Reading a nanobody's interface with a response regulator receiver

The starting design is a nanobody that lies against the helices and an adjoining loop of its target, a response regulator receiver from Alphaproteobacteria. Every structure and every verdict on binding here comes from computation, with nothing measured at the bench.

Target: MAQVAVVSAVLIVEDEVFTREMAKMLVEEWGYHAHSASDADEAFAVLRSQTPINVLFTDIYLKKQVLGGLDVAREAVRRWPDIRVLYTTGNAASETLREQFVPGAGFIPKPYSPDQLKAALDGLTVQ

Starting design: QVQLQESGGGLVQPGGSLRLSCAASGSISGVPIMGWYRQAPGKQREPVAISLNPDRLLYAEPVKGRFTISRDNAQNKVYLQMNSLKPEDTAVYYCWLLYREDNASSWGQGTQVTVSS

Backbone model:
């Protein structure tokens, strides 16, 4: 039986096109498989597919669904129990908001540097 | 280790143009991703224009149609042509390169752009 090489897959959920495409380009250059979604409904479609996702990188606030990133993260954990979650937002992440994070999730503020994103993703993935 | 030096900044009136240049101390022909970032007073550094291998260019919405990123691999330079400048473009502009080896980033020291009457 042939052994299949496993490459970590990242689902990027971001409604702003420039930010989404830049994240996808960086993530792919760093050797991950990148999938992207512009809203929560697209993210749910990917999470419910047969394509395994190892990391969810989601904006907390999505234009069509306030706090939609929290909903996407909860669905991601339900579908893929070992998934790692990384949140991002341009707003302040209050203690009340952080209490709604899935357990063990990471966070980076927007705007983030390429170095910040790389460190956060590398810290979440099993190498 | 590649060093980056920006030039071409300055004071310009609204509607004017500037061309920023970034000189790299080493070859950029193998660099997969490069770009320009800016930092306005009191704000965090943000990406402005990103180039992935000559055929894929991304621009932040506020600068689309006004700014153009380009590279000259023979001269190891990266450029940002800025047209129709607005006061909100006032910032320090930084050149950035991601090198394939160890995925190391290199940043320039920045060049000031001021758009004011």
């Amino acid at each position: 039986m042939a052994q299949v090489a496993v490459v970590s897959a990242v689902l990027i959920v971001e409604d702003e096109v420039f930010t989404r495409e830049m994240a996808k380009m960086l993530v792919e250059e760093w050797g991950y498989h990148a999938h992207s979604a512009s809203d929560a409904d697209e993210a749910f479609a990917v999470l419910r597919s047969q394509t395994p996702i190892n990391v969810l990188f989601t904006d907390i606030y999505l234009k069509k669904q306030v706090l939609g990133g929290l909903d996407v993260a909860r669905e991601a954990v339900r579908r893929w129990p070992d998934i790692r979650v990384l949140y991002t937002t341009g707003n302040a992440a209050s203690e009340t908001l952080r209490e709604q994070f899935v357990p063990g999730a990471g966070f980076i503020p927007k705007p983030y540097s390429p170095d910040q994103l790389k460190a956060a993703l590398d810290g979440l993935t099993v190498q | 280790q590649v060093q980056l030096q920006e030039s071409g900044g300055g004071l310009v009136q609204p509607g004017g143009s500037l061309r920023l240049s970034c000189a790299a101390s080493g070859s950029i022909s193998g660099v997969p991703i490069m770009g320009w970032y800016r930092q306005a007073p009191g704000k965090q550094r943000e990406p402005v224009a990103i180039s992935l291998n000559p055929d894929r260019l991304l621009y932040a919405e506020p600068v689309k149609g006004r700014f153009t990123i380009s590279r000259d691999n023979a001269q190891n330079k990266v450029y940002l042509q800025m047209n129709s400048l607005k006061p909100e473009d006032t910032a320090v502009y930084y050149c950035w390169l991601l090198y394939r080896e160890d995925n190391a980033s290199s940043w320039g020291q920045g060049t000031q752009v001021t758009v004011s009457s």

Numbering runs sequentially along each chain, with no antibody scheme, and changes are always to the binder. Its CDR1 meets target L26 and E29, while CDR2 and nearby framework cover target F18, E21, M22 and M25. CDR3 and other framework residues reach target W30, P111, P114, D115 and K118. Each candidate is built on the incumbent, the best design so far, and compared with it.

The first candidate changes I to K at position 50 and N to L at position 103. I50 packs against target M22, and N103 against target W30 and K118. Which way, if any, does predicted binding move?

Result: Sharply downward, with no reliable pose. A charge beside methionine may be costly, but the two changes cannot be separated here.

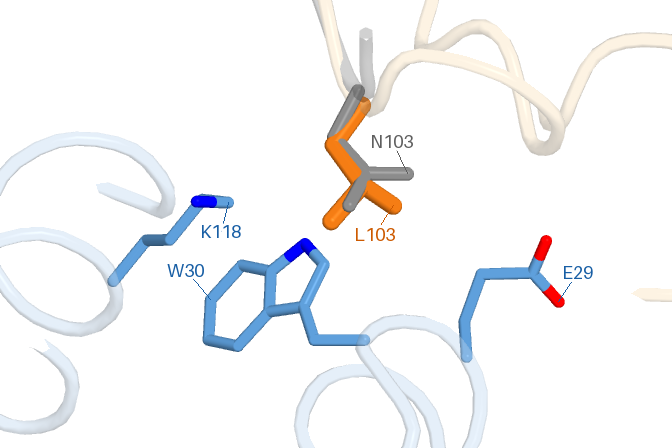
N to L at 103, overlaid on the earlier pose near target E29, W30 and K118, with the old side chain gray, the new orange and the target blue. The close-ups each come from a single predicted structure, whose polar contacts are dashed; the description keeps to bonds found in a majority of the models.

Next come I to G at position 33 and L to G at position 98. I33 rests on target L26 and E29, while L98 grazes those and target W30. How is the computed favourability of binding affected?

Result: It falls steeply, and the binder's placement becomes uncertain. Two glycines probably remove packing and loosen the loops.

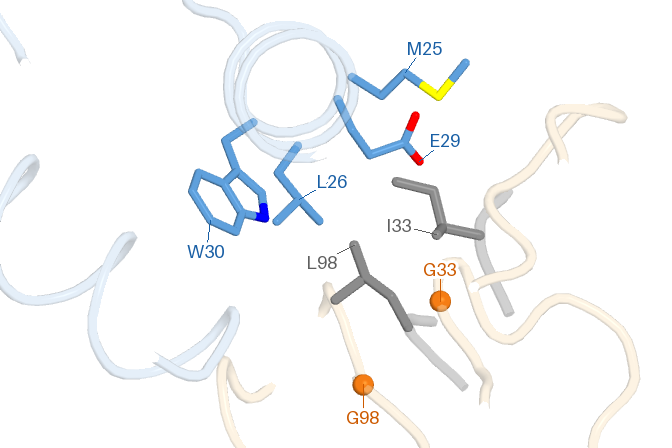
Glycines at 33 and 98, with target M25, L26, E29 and W30.

Now take I to F at position 33, over target L26 and E29, with Y to R at position 59, which brushes target F18. Is predicted binding preserved?

Result: No, it is greatly reduced, and no clear pose emerges. Either the bulky ring or the new charge could be responsible.

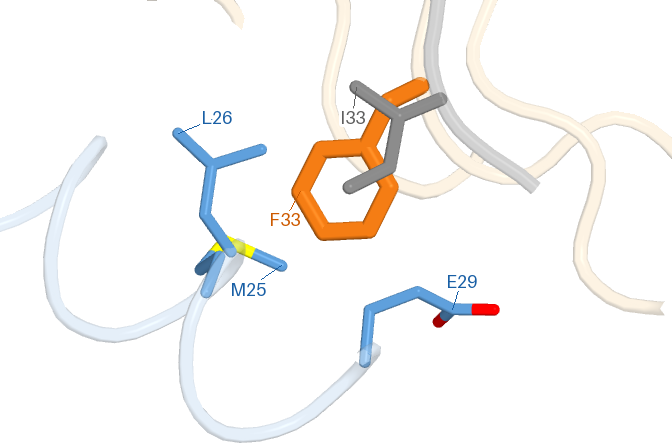
I to F at 33, with target M25, L26 and E29.

N53, in CDR2, has no steady contact with the target. Where does N to S at position 53 send modelled binding?

Result: Far downward, without a dependable pose. Contacts do not explain this; perhaps asparagine supports the loop's shape, or the starting pose is easily upset.

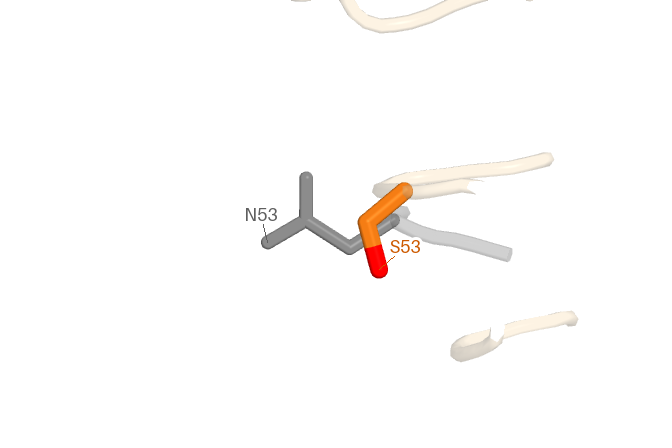
N to S at 53, with no target residue close enough to draw.

Binder L52 leans on target M25. What does L to I at position 52 do to predicted favourability?

Result: It goes down, and the pose is in doubt. Isoleucine branches closer to the backbone, which may fit poorly here.

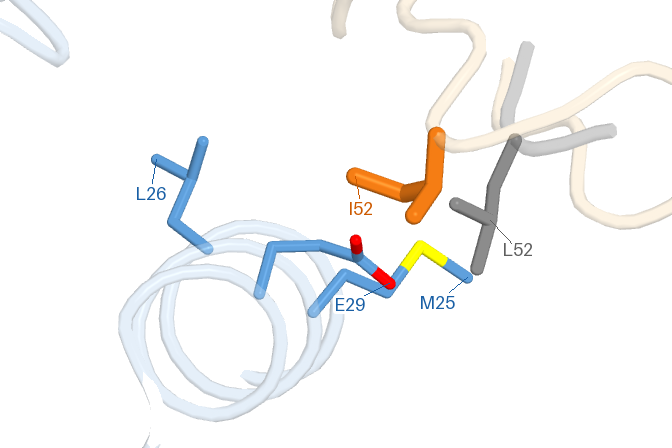
L to I at 52, with target M25, L26 and E29.

Binder L98 only skims target L26, E29 and W30. Is computed binding preserved with L to E at position 98?

Result: No, it is much reduced, with no convincing placement. A carboxylate is plausibly unwelcome between greasy side chains and another glutamate.

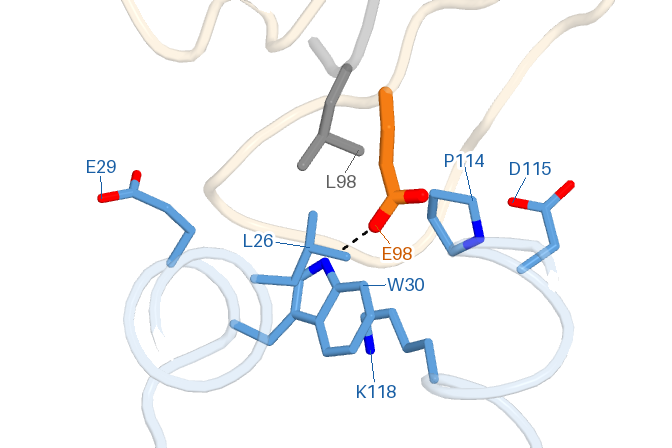
L to E at 98, with target L26, E29, W30, P114, D115 and K118.

Consider I to E at position 33, where isoleucine contacts target L26 and E29. In what direction is binding expected to move?

Result: Steeply downward, and the pose is unresolved. Glutamate probably gives up hydrophobic packing while repelling target E29.

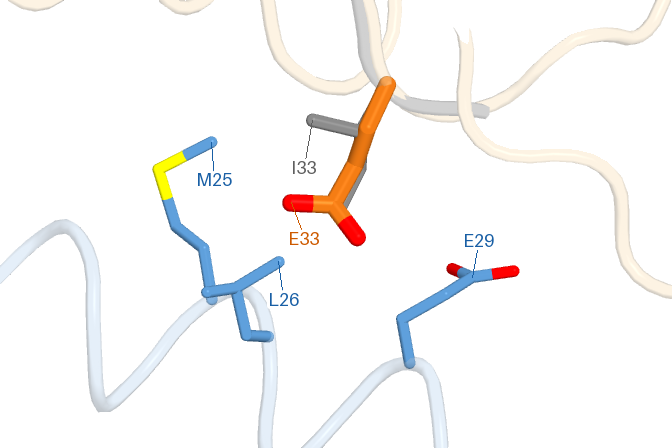
I to E at 33, overlaid on the earlier pose near target M25, L26 and E29.

The next candidate pairs I to A at position 50 with L to A at position 58. I50 touches target M22, and L58 spans target F18, E21, M22 and M25. How does modelled favourability respond?

Result: It drops heavily, leaving no trustworthy pose. Together the alanines are likely too short to cover this oily patch.

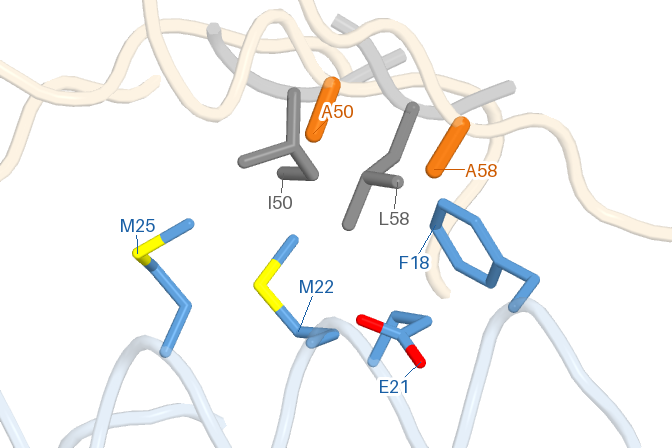
Alanines at 50 and 58, with target F18, E21, M22 and M25.

Binder R56 forms a salt bridge with target E21. Does predicted binding hold up under R to S at position 56?

Result: No, it is far weaker, and the docking is uncertain. Serine has neither the charge nor the reach for that bridge.

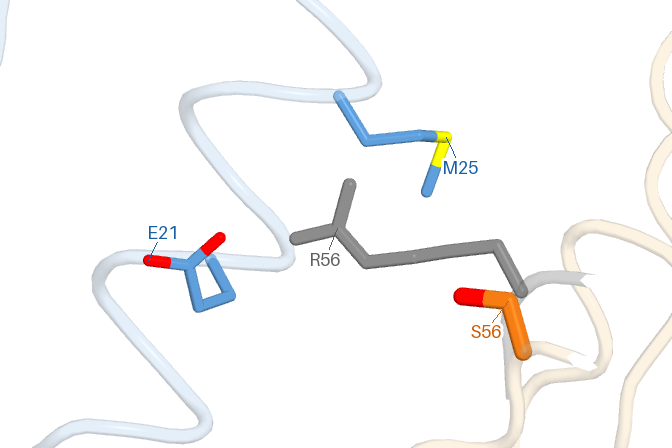
R to S at 56, with target E21 and M25.

What about R to K at position 56, the same partner of target E21? Which way does computed binding go?

Result: Downward, though less than with serine, again without a firm pose. Charge may help, but arginine's length and broad tip seem to matter too.

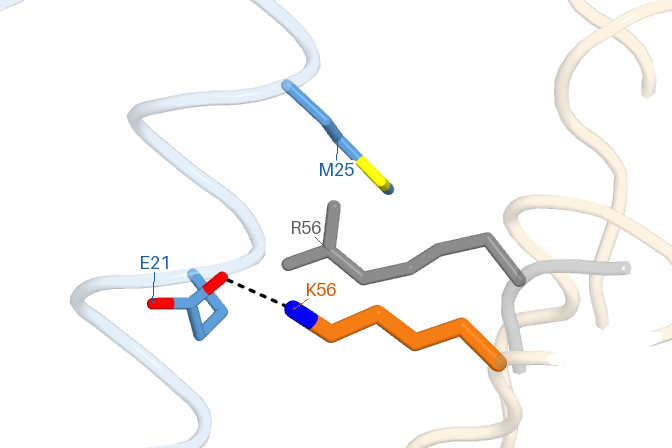
R to K at 56, with target E21 and M25.

Binder L58 sits among target F18, E21, M22 and M25. How does L to F at position 58 affect predicted favourability?

Result: It goes far down, with no settled pose. A rigid ring may be too large for the space leucine fills.

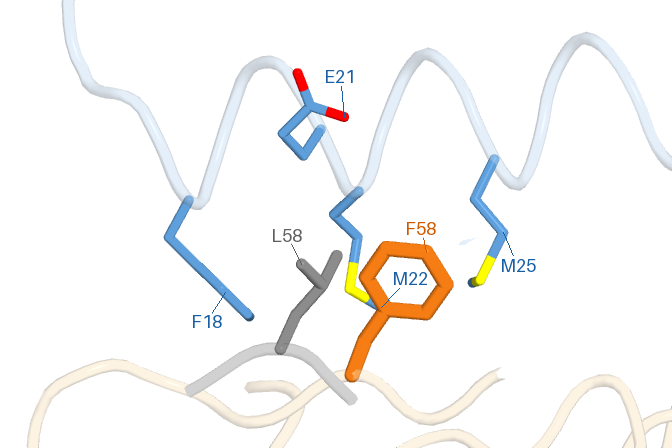
L to F at 58, with target F18, E21, M22 and M25.

The binder's S29, in CDR1, makes no lasting target contact. Is modelled binding preserved with S to A at position 29?

Result: Preserved and improved, making this the incumbent. Alanine has no steady contact either. Elsewhere, binder R56 gains packing on target E21, W96 on target L26 and W107 on target P114, while binder N103 leaves target K118. The effect looks indirect, perhaps through loop shape.

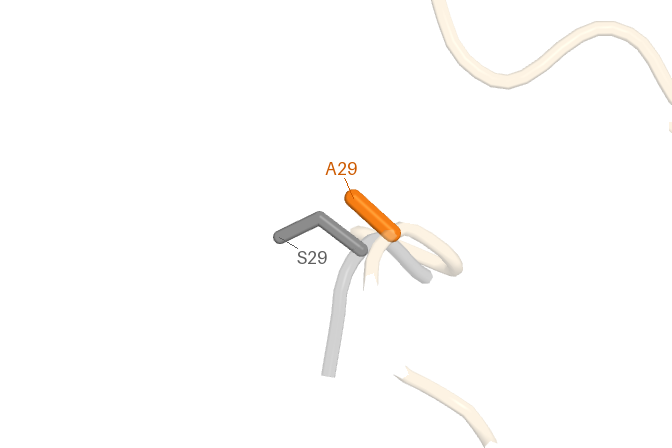
S to A at 29, with no target residue near enough to show.

In this incumbent, N103 lies against target W30. Where does N to L at position 103, on its own, take predicted binding?

Result: It stays about level, and the change is not kept. Leucine also lies against W30, so the site seems to accept either. This hints that lysine at 50 hurt the first candidate, though the background differs.

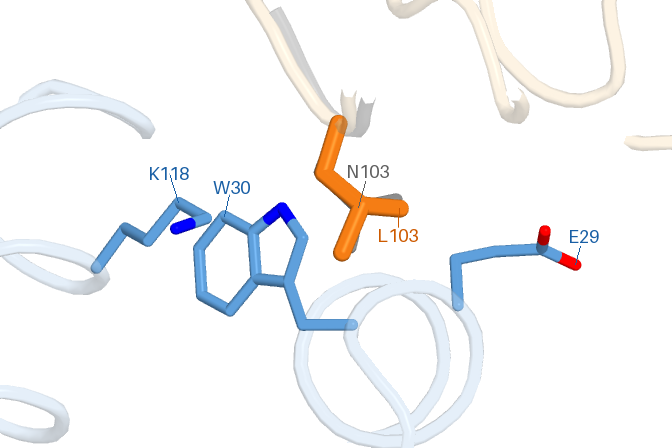
N to L at 103, with target E29, W30 and K118.

Binder R100, in CDR3, makes a salt bridge with target E29. What happens to computed favourability with R to N at position 100?

Result: It goes down. Asparagine scarcely reaches E29, and although binder N103 regains target K118, that apparently cannot replace the charge pair.

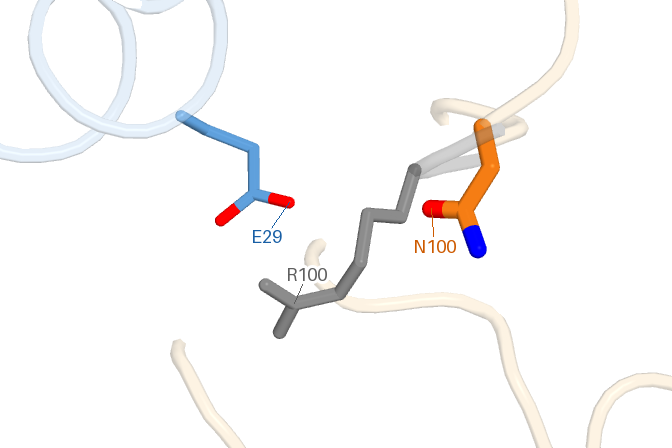
R to N at 100, with target E29.

Now combine P to A at position 32 with S to I at position 105. P32 packs against target E29, and S105 hydrogen bonds to target D115. Is predicted binding preserved?

Result: Preserved and greatly improved, so both changes enter the incumbent. Binder A32 still touches target E29, while I105 trades the hydrogen bond for packing on target P114 and D115. Binder Y37 gains a hydrogen bond to the backbone of target Y112 and packs on target S113. Binder I50 shifts from target F18 to M25, and R56 loses its packing on target E21. Covering the target's proline may help, as may a CDR1 freed of its own, but neither change is tested alone.

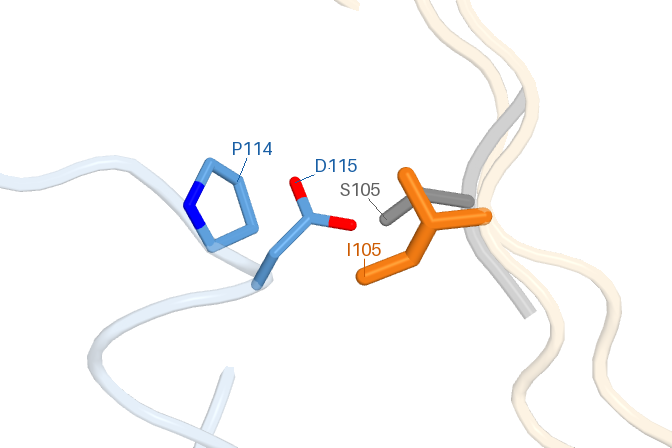
S to I at 105, with target P114 and D115.

Binder R56 now just brushes target M25. In what direction does R to Y at position 56 move modelled binding?

Result: Far downward. Tyrosine hydrogen bonds to target E21 and packs on M25, and binder I50 regains target F18, but binder L58 loses target M22. The ring may displace its neighbours, and losing a positive charge near an acidic helix may cost more than the new contacts return.

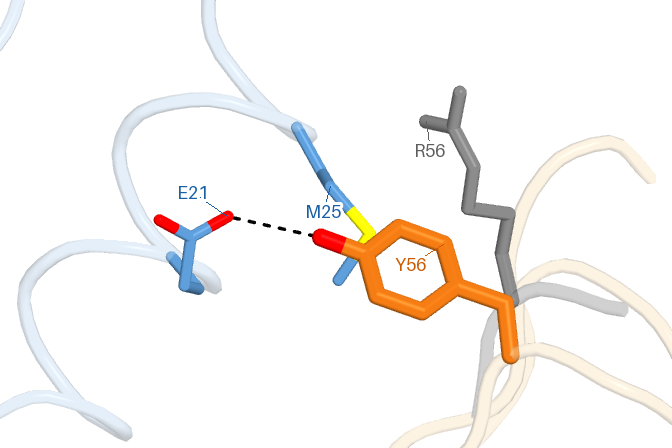
R to Y at 56, with target E21 and M25.

Binder I33 now touches target M25, L26 and E29. How does I to F at position 33, alone, affect predicted favourability?

Result: It falls a long way. Phenylalanine keeps target M25 and L26 but loses E29. Binder I50 slips from target M25 to F18, and L58 loses target M22, suggesting that the ring pushes the neighbouring packing out of place.

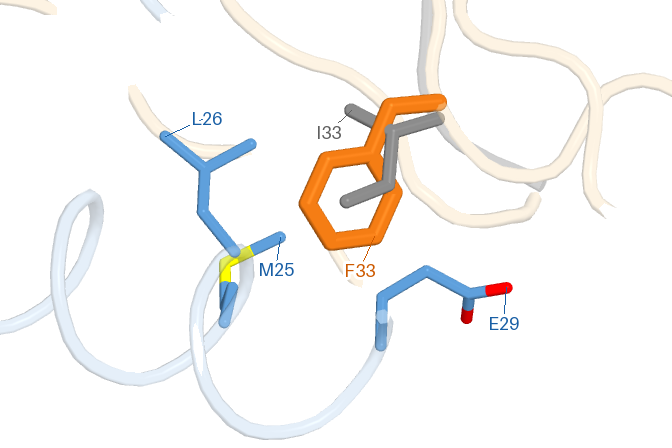
I to F at 33, beside target M25, L26 and E29.

Binder L52 still rests on target M25. Is computed binding preserved with L to K at position 52?

Result: Preserved and improved, and the change is kept. Lysine holds on to M25 and adds a salt bridge with target E29, while binder I50 gains target L26 and W107 gains target D115. Unlike isoleucine, its unbranched chain can probably lie along the methionine and deliver a charge beyond it.

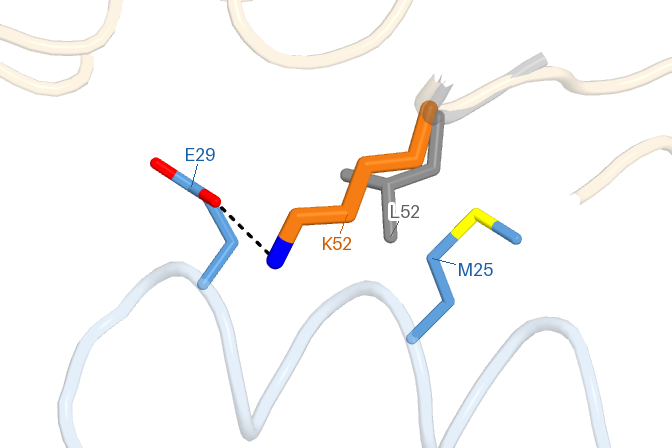
L to K at 52, with target M25 and E29.

That incumbent is the best design overall, carrying S to A at 29, P to A at 32, L to K at 52 and S to I at 105. Its predicted binding is far better than the start's, and its modelled interface is confident.

Final design: QVQLQESGGGLVQPGGSLRLSCAASGSIAGVAIMGWYRQAPGKQREPVAISKNPDRLLYAEPVKGRFTISRDNAQNKVYLQMNSLKPEDTAVYYCWLLYREDNAISWGQGTQVTVSS

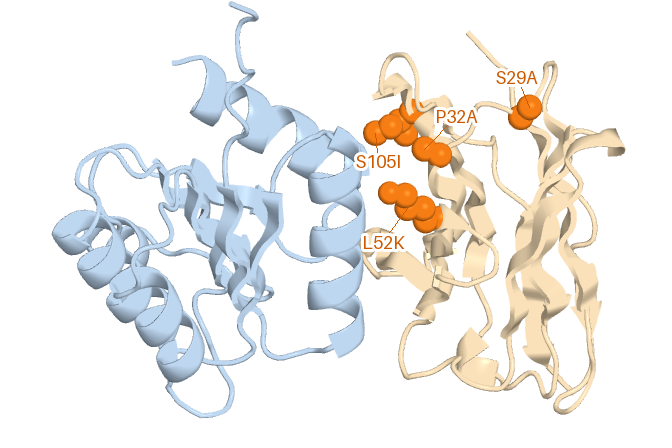
The final complex, with the target pale blue, the binder pale orange and the side chains that differ from the start as orange spheres.

So what does this target want? The predictions favor aliphatic side chains at binder positions 33, 50 and 58, covering target F18, M22, M25 and L26. They favor long, positive side chains along the acidic rim: lysine at 52 and arginine at 100 near target E29, and arginine at 56, which ends up paired with target E28. Around target P114, they favor binder Y37, W96 and W107 joined by isoleucine at 105, which arrived together with alanine at 32. Away from direct contact, they prefer alanine at 29 and asparagine at 53, while 103 accepts asparagine or leucine against target W30.

They disfavor aromatic rings at 33, 56 and 58, glutamate at 33 or 98, isoleucine at 52, and trimming the hydrophobic side chains in pairs to glycine or alanine.